The target, a bacterial DNA 3'-5' helicase or one domain of it: MYQKLRALRLELARAQGVPPYVIFHDTTLMEIARARPRSLAGLGAVSGVGEAKLERYGPQFLKAVREA

The starting binder, a nanobody: QVQLQESGGGLVQAGGSLRLSCTTSGFTSSIFLYSWFRQAPGEEREFVGAILLRSGKTDYADSVKGRFTISRDNAKNTFYLQMNSLKTEDTAVYYCAAMASLTDDYDDGRTVYYWGQGTQVTVSS

Co-folded model of the target and the binder:
Amino acid sequence: MYQKLRALRLELARAQGVPPYVIFHDTTLMEIARARPRSLAGLGAVSGVGEAKLERYGPQFLKAVREA
Amino acid sequence: QVQLQESGGGLVQAGGSLRLSCTTSGFTSSIFLYSWFRQAPGEEREFVGAILLRSGKTDYADSVKGRFTISRDNAKNTFYLQMNSLKTEDTAVYYCAAMASLTDDYDDGRTVYYWGQGTQVTVSS
């Protein structure tokens, strides 16, 4: 799981011309990988996933978690 | 604090439709996600769907995709669950919920959920 989320973060970071931690910090990705949220509600409950991140990246990361 | 109140539950025949409403009140400016959950007798509470307030993007459980639609009216602090093509397995107590930020730091994911008290939906054959 974690490696899949890191790959997605890298793709988003490259598309936006920013360092990967601007998308999510490593600790946040590890927590998403551990919790494996199955909904936007579950993803938004993860520490490090606030309103802005959920709005911007939530659907894409949720899809990645569901497809693993 | 945020308070939520569901309405629109009731008895409906299979294949029918029902619209649930959830009105939010109190400190509502920090809410960013509306959600619906349901719980059948003897089962765990399960996710039904959610809508992001700013973008209007939605997310649904596989069991309801194509049949249920979430919408919101931000001006009225109200969001809705339109349930079509209802099945007997959709029988449950339906809860609305709202996720709110605890802080002004948009990159800090400190959040809280607020829950309604539930409304019964019964689908008969």

The target site runs from helical Leu40, Ala41, Gly44 and Ala45, through a loop around Gly48, to a helical surface bearing Glu51, Leu54, Glu55, Pro59 and Arg66. Numbering is sequential along each chain, and residues below belong to the binder unless assigned to the target. All structures and binding effects described here are computed, not measured.

## Trial 1: Position 99

Leucine goes in place of Met99, a CDR3 residue resting against target Gly44 and Ala45. The variant ranks higher and becomes the current lead. Leu99 still meets target Gly44, while Tyr113 reaches target Ala45 and Gly109 gains a backbone hydrogen bond to target Gly48. The shorter side chain may let CDR3 settle closer.

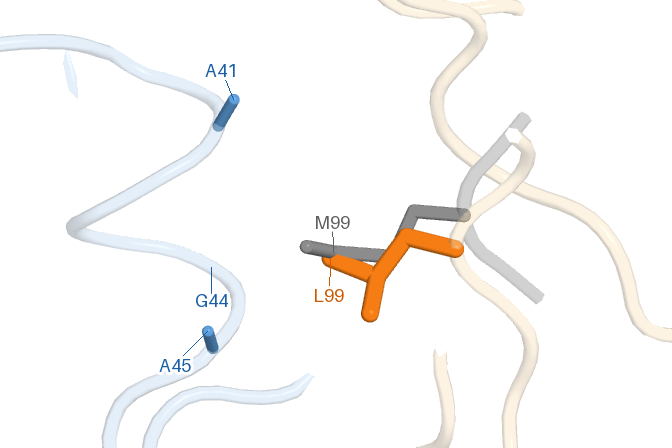
Leucine (orange) in place of Met99 (gray), with target Ala41, Gly44 and Ala45 (blue). In every panel, a dashed line is a polar contact in that particular model; some don't hold up in repeat predictions, and the text doesn't count them.

## Trial 2: Positions 57 and 111

This trial puts leucine in place of Lys57, which grazes target Glu55 and Pro59, and serine in place of Thr111, which hydrogen-bonds to the target's Gly44 backbone. The pair is predicted to be helpful and is carried forward. Leu57 lies against target Pro59, while Ser111 makes only faint contact. Nonpolar packing may explain the gain, though neither mutation is tested alone.

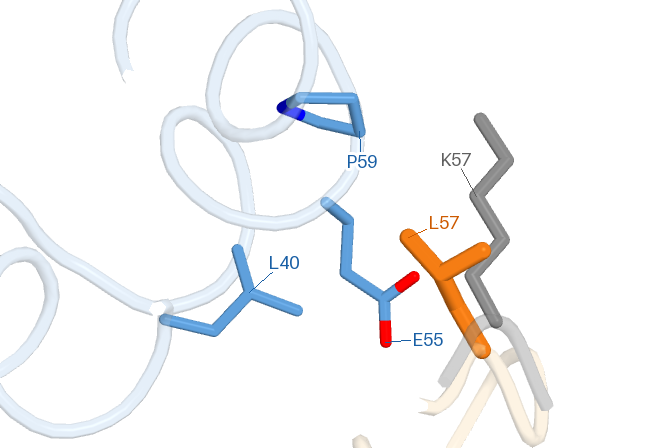
Leucine in place of Lys57, with target Leu40, Glu55 and Pro59.

## Trial 3: Positions 32 and 50

Lysine goes in place of Phe32, which covers target Glu51 and Leu54, and phenylalanine in place of Ala50, which skims target Ala41. The variant ranks far lower and is dropped. No reliable bound structure emerges, so lost aromatic packing and crowding at position 50 remain conjectures.

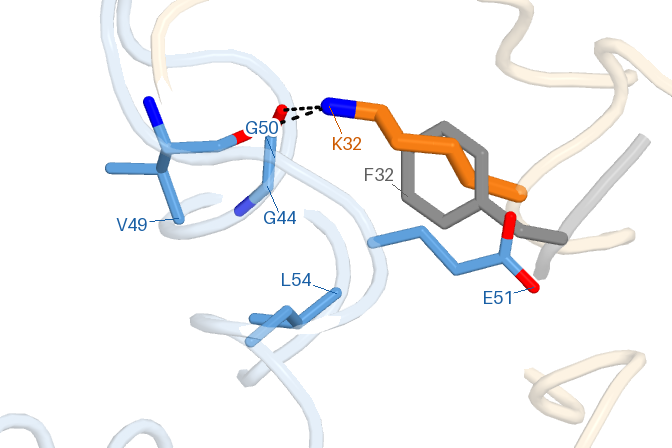
Lysine in place of Phe32, with target Gly50, Glu51 and Leu54.

## Trial 4: Positions 33 and 57

The mutations are isoleucine in place of Leu33, which contacts target Leu40 and Ala41, and asparagine in place of Leu57, which contacts target Pro59. The result is a much poorer predicted binder, and the current lead stands. Ile33 meets target Ala41 and Leu54, while Asn57 finds no lasting partner. Either altered branching or lost nonpolar contact could be responsible.

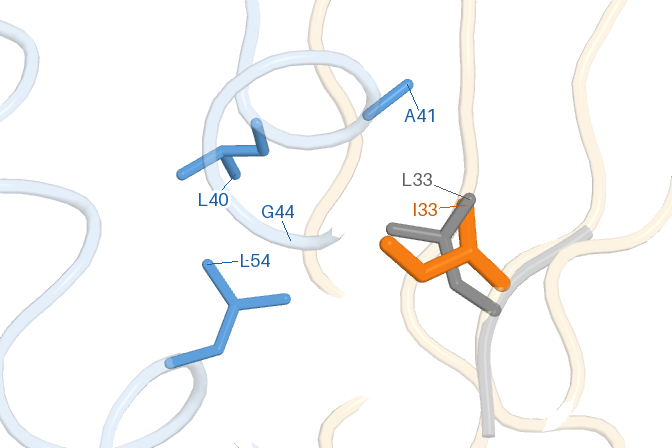
Isoleucine in place of Leu33, with target Leu40, Ala41 and Leu54.

## Trial 5: Positions 52, 56 and 106

Methionine goes in place of Leu52, which touches target Leu40, Leu54 and Glu55, and proline in place of both Gly56, which has no stable contact, and Tyr106, which brushes target Gly50. This variant ranks far higher and becomes the current lead. Met52 spans target Glu51, Leu54 and Glu55, although Ser55 loses its hydrogen bonds to the last. Neither proline holds a target contact. Flexible methionine may fit the helix better, and the prolines may stiffen their loops.

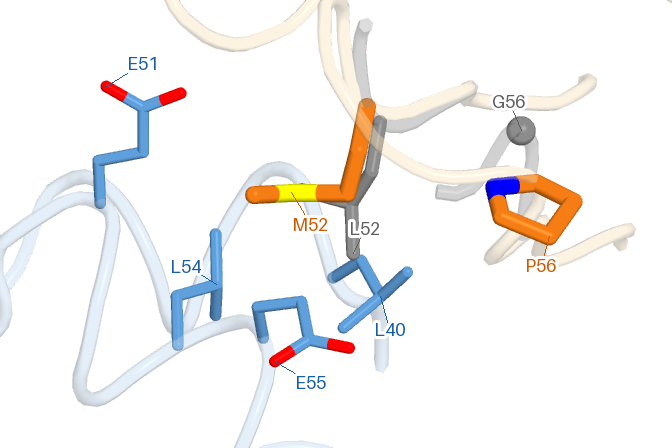
Methionine in place of Leu52 and proline in place of Gly56, with target Leu40, Glu51, Leu54 and Glu55.

## Trial 6: Positions 33, 108 and 109

Isoleucine goes in place of Leu33, now against target Ala41 and Leu54, with lysine in place of Asp108 and leucine in place of Gly109, both beside target Gly48. The set is predicted to be harmful and is not kept. Leu109 preserves the backbone bond, but Ile33 loses target Ala41 and Ser111 loses the bond to target Gly44 that it makes in the current lead. These losses may account for the decline.

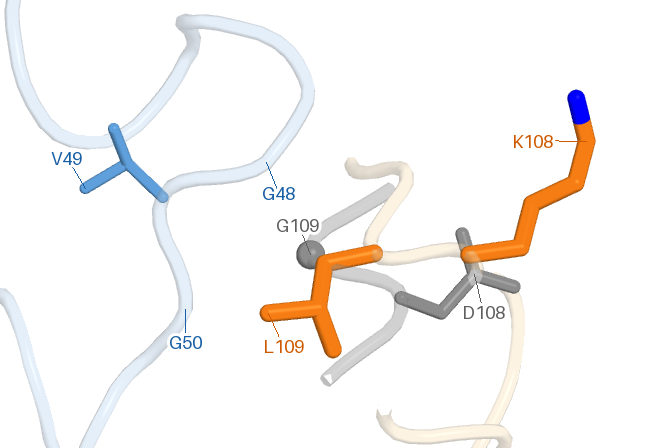
Leucine in place of Gly109 and lysine in place of Asp108, with target Gly48, Val49 and Gly50.

## Trial 7: Positions 52 and 111

Leucine returns in place of Met52, which spans target Glu51, Leu54 and Glu55, and alanine goes in place of Ser111, which bonds to target Gly44. The variant ranks lower and is set aside. Leu52 misses target Glu51, and Ala111 has no hydroxyl to donate a hydrogen bond; either could matter.

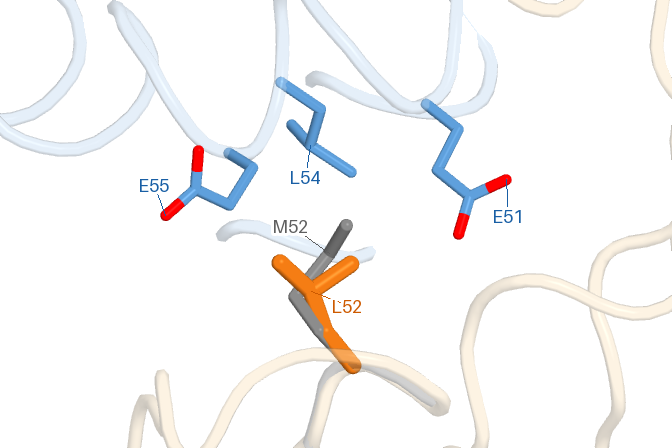
Leucine in place of Met52, with target Glu51, Leu54 and Glu55.

## Trial 8: Position 59

Alanine goes in place of Asp59, which sits against target Leu40, hydrogen-bonds to its backbone and forms a salt bridge with target Arg66. This single mutation is predicted to be very harmful, so aspartate stays. Ala59 still touches target Leu40 but makes neither polar interaction, suggesting that the carboxylate is an anchor.

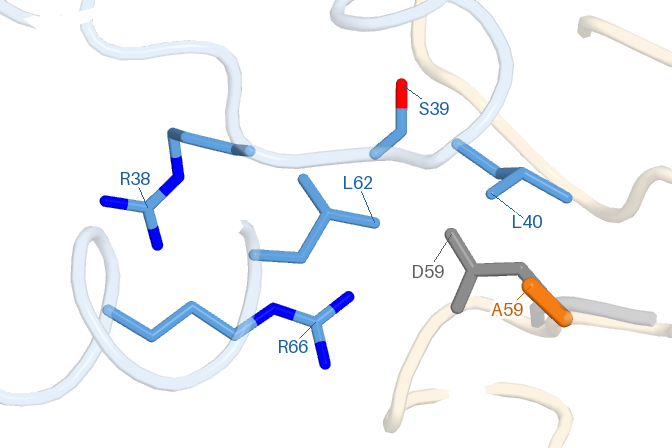
Alanine in place of Asp59, with target Ser39, Leu40 and Arg66.

## Trial 9: Position 113

The mutation is phenylalanine in place of Tyr113, which covers target Ala41 and Ala45 and hydrogen-bonds to the former's backbone. It is predicted to be harmless but offers no clear gain, so tyrosine remains. Phe113 covers both alanines, implying that the ring matters more than the hydroxyl.

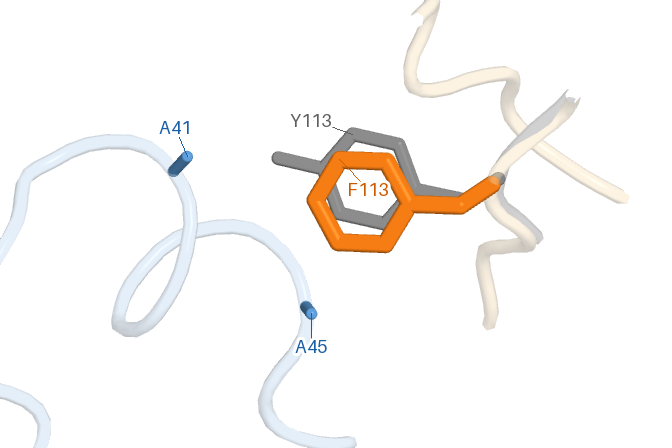
Phenylalanine in place of Tyr113, with target Ala41 and Ala45.

## Trial 10: Positions 109 and 110

Serine goes in place of Gly109, the backbone partner of target Gly48, and tyrosine in place of Arg110, which grazes target Ser47. The variant ranks about level with the current lead, which is retained. Ser109 keeps the backbone bond and adds a hydrogen bond to target Gly50, while Tyr110 has no stable partner. Loss of the bond from Ser111 to target Gly44 may offset the addition.

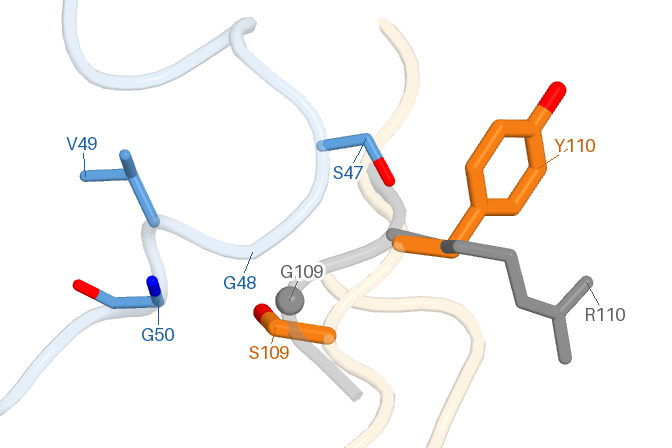
Serine in place of Gly109 and tyrosine in place of Arg110, with target Ser47, Gly48 and Gly50.

## Trial 11: Positions 50, 59 and 110

This trial puts tyrosine in place of Ala50, tryptophan in place of Asp59 and threonine in place of Arg110. Asp59 engages target Leu40 and Arg66; the others only brush the target. The variant ranks far lower and is discarded. Its placement on the target is uncertain, but trial 8 suggests that losing the carboxylate could suffice.

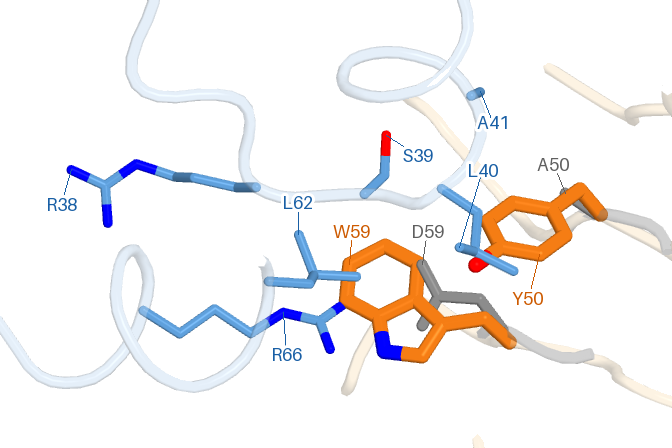
Tryptophan in place of Asp59 and tyrosine in place of Ala50, overlaid on the current lead's pose, with target Leu40, Ala41 and Arg66.

## Trial 12: Positions 54 and 57

Tyrosine goes in place of Arg54, which forms a salt bridge with target Glu51, and arginine in place of Leu57, now against target Leu40, Glu55 and Pro59. A much poorer predicted binder results, and neither mutation is kept. Tyr54 scarcely reaches target Glu51, and Met52 loses it. Arg57 gains a salt bridge and hydrogen bond to target Glu55, apparently too little to compensate.

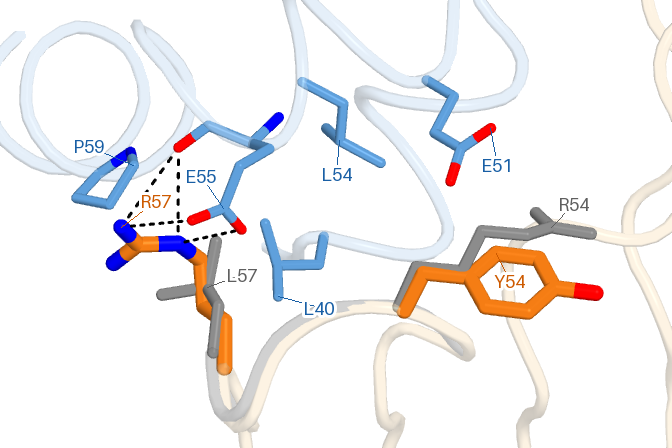
Arginine in place of Leu57 and tyrosine in place of Arg54, with target Glu51, Glu55 and Pro59.

## Trial 13: Positions 35, 52 and 108

Phenylalanine goes in place of Ser35, lysine in place of Met52 and asparagine in place of Asp108. Met52 lies across target Glu51, Leu54 and Glu55; the others skim target Ala41 and Gly48, respectively. Predicted to be very harmful, the combination is dropped. Lys52 forms salt bridges with both glutamates but leaves target Leu54. Charge pairing may not replace nonpolar packing, though bulky Phe35, against target Ala41, could also contribute.

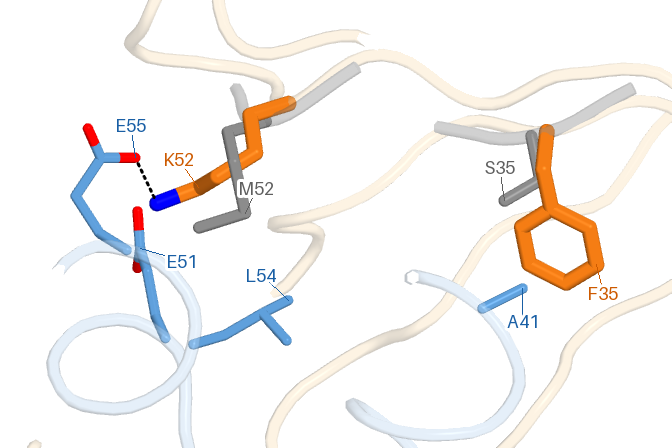
Lysine in place of Met52 and phenylalanine in place of Ser35, with target Ala41, Glu51, Leu54 and Glu55.

## Trial 14: Positions 109 and 111

Tyrosine in place of Gly109 and leucine in place of Ser111 alter the residues bonded to target Gly48 and Gly44, respectively. The variant ranks far lower, leaving the current lead unchanged. Tyr109 lies against target Ser47 and Gly48, and Leu111 against target Ala45, but both hydrogen bonds disappear. Their bulk probably holds CDR3 off the target backbone.

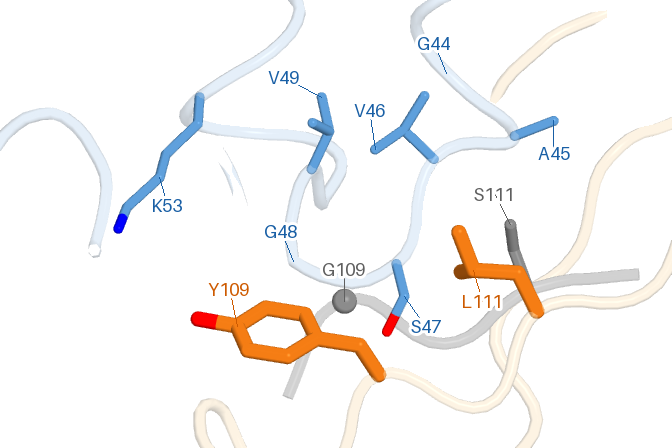
Tyrosine in place of Gly109 and leucine in place of Ser111, with target Gly44, Ala45, Ser47 and Gly48.

## Trial 15: Positions 99, 106 and 111

Arginine goes in place of Leu99, glutamate in place of Pro106 and alanine in place of Ser111. Leu99 covers target Gly44 and Ala45, Pro106 has no lasting contact, and Ser111 bonds to target Gly44. This is a poorer predicted binder and is not adopted. Arg99 bonds to the target backbone at Gly44 and Val49, Glu106 meets target Lys53, and Ala111 meets target Ala45. Losing the serine bond, and the contacts of Leu33 and Tyr113 with target Ala41, may outweigh these additions.

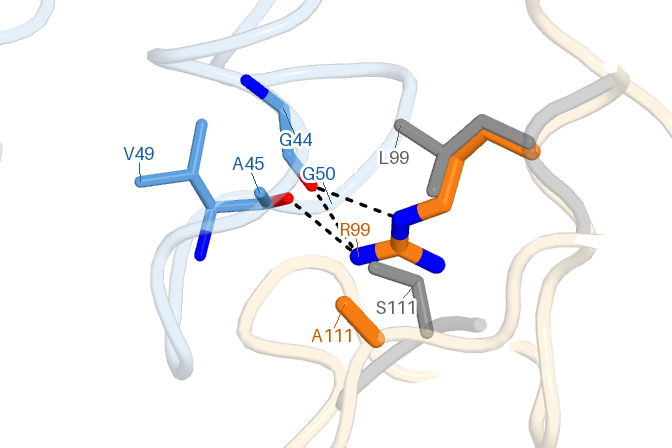
Arginine in place of Leu99 and alanine in place of Ser111, with target Gly44, Ala45 and Val49.

## Trial 16: Positions 52, 57 and 109

Lysine goes in place of Met52 and tryptophan in place of Leu57, both touching target Glu55, with tyrosine in place of Gly109, the partner of target Gly48. The variant ranks far lower and is rejected. No dependable structure explains why, although Lys52 and Tyr109 each appear in an earlier low-ranking variant.

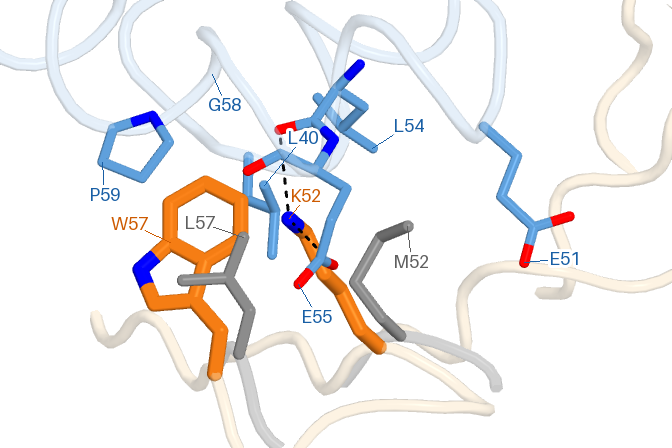
Tryptophan in place of Leu57 and lysine in place of Met52, with target Leu40, Glu51, Leu54, Glu55 and Pro59.

## What the predictions favor

The best design comes from trial 5 and ranks far higher than the start: QVQLQESGGGLVQAGGSLRLSCTTSGFTSSIFLYSWFRQAPGEEREFVGAIMLRSPLTDYADSVKGRFTISRDNAKNTFYLQMNSLKTEDTAVYYCAALASLTDDPDDGRSVYYWGQGTQVTVSS

It carries the mutations to Met52, Pro56, Leu57, Leu99, Pro106 and Ser111.

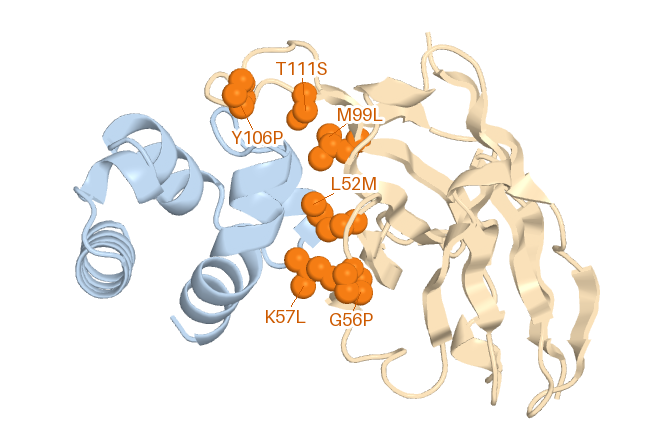
The final complex, with the target pale blue, the binder pale orange and side chains that differ from the start as orange spheres.

The predictions favor nonpolar side chains over the target helices: Phe32, Leu33 and Met52 around target Leu54, Leu57 at target Pro59, and Leu99 and an aromatic ring at position 113 near target Ala45. Framework Phe37 and Phe47 also cover target Ala41, but are untested.

Among polar contacts, the Asp59 carboxylate has the clearest support. Combined mutations also suggest keeping Arg54 opposite target Glu51, and small residues at positions 109 and 111 that hydrogen-bond to the target backbone.

The changes to avoid are removal of Asp59 and, less certainly because none is tested alone, lysine at 32 or 52, isoleucine at 33, polar residues at 57, aromatic rings at 50, and bulk at 109 and 111. In these models, variants that gain salt bridges while giving up established contacts rank lower.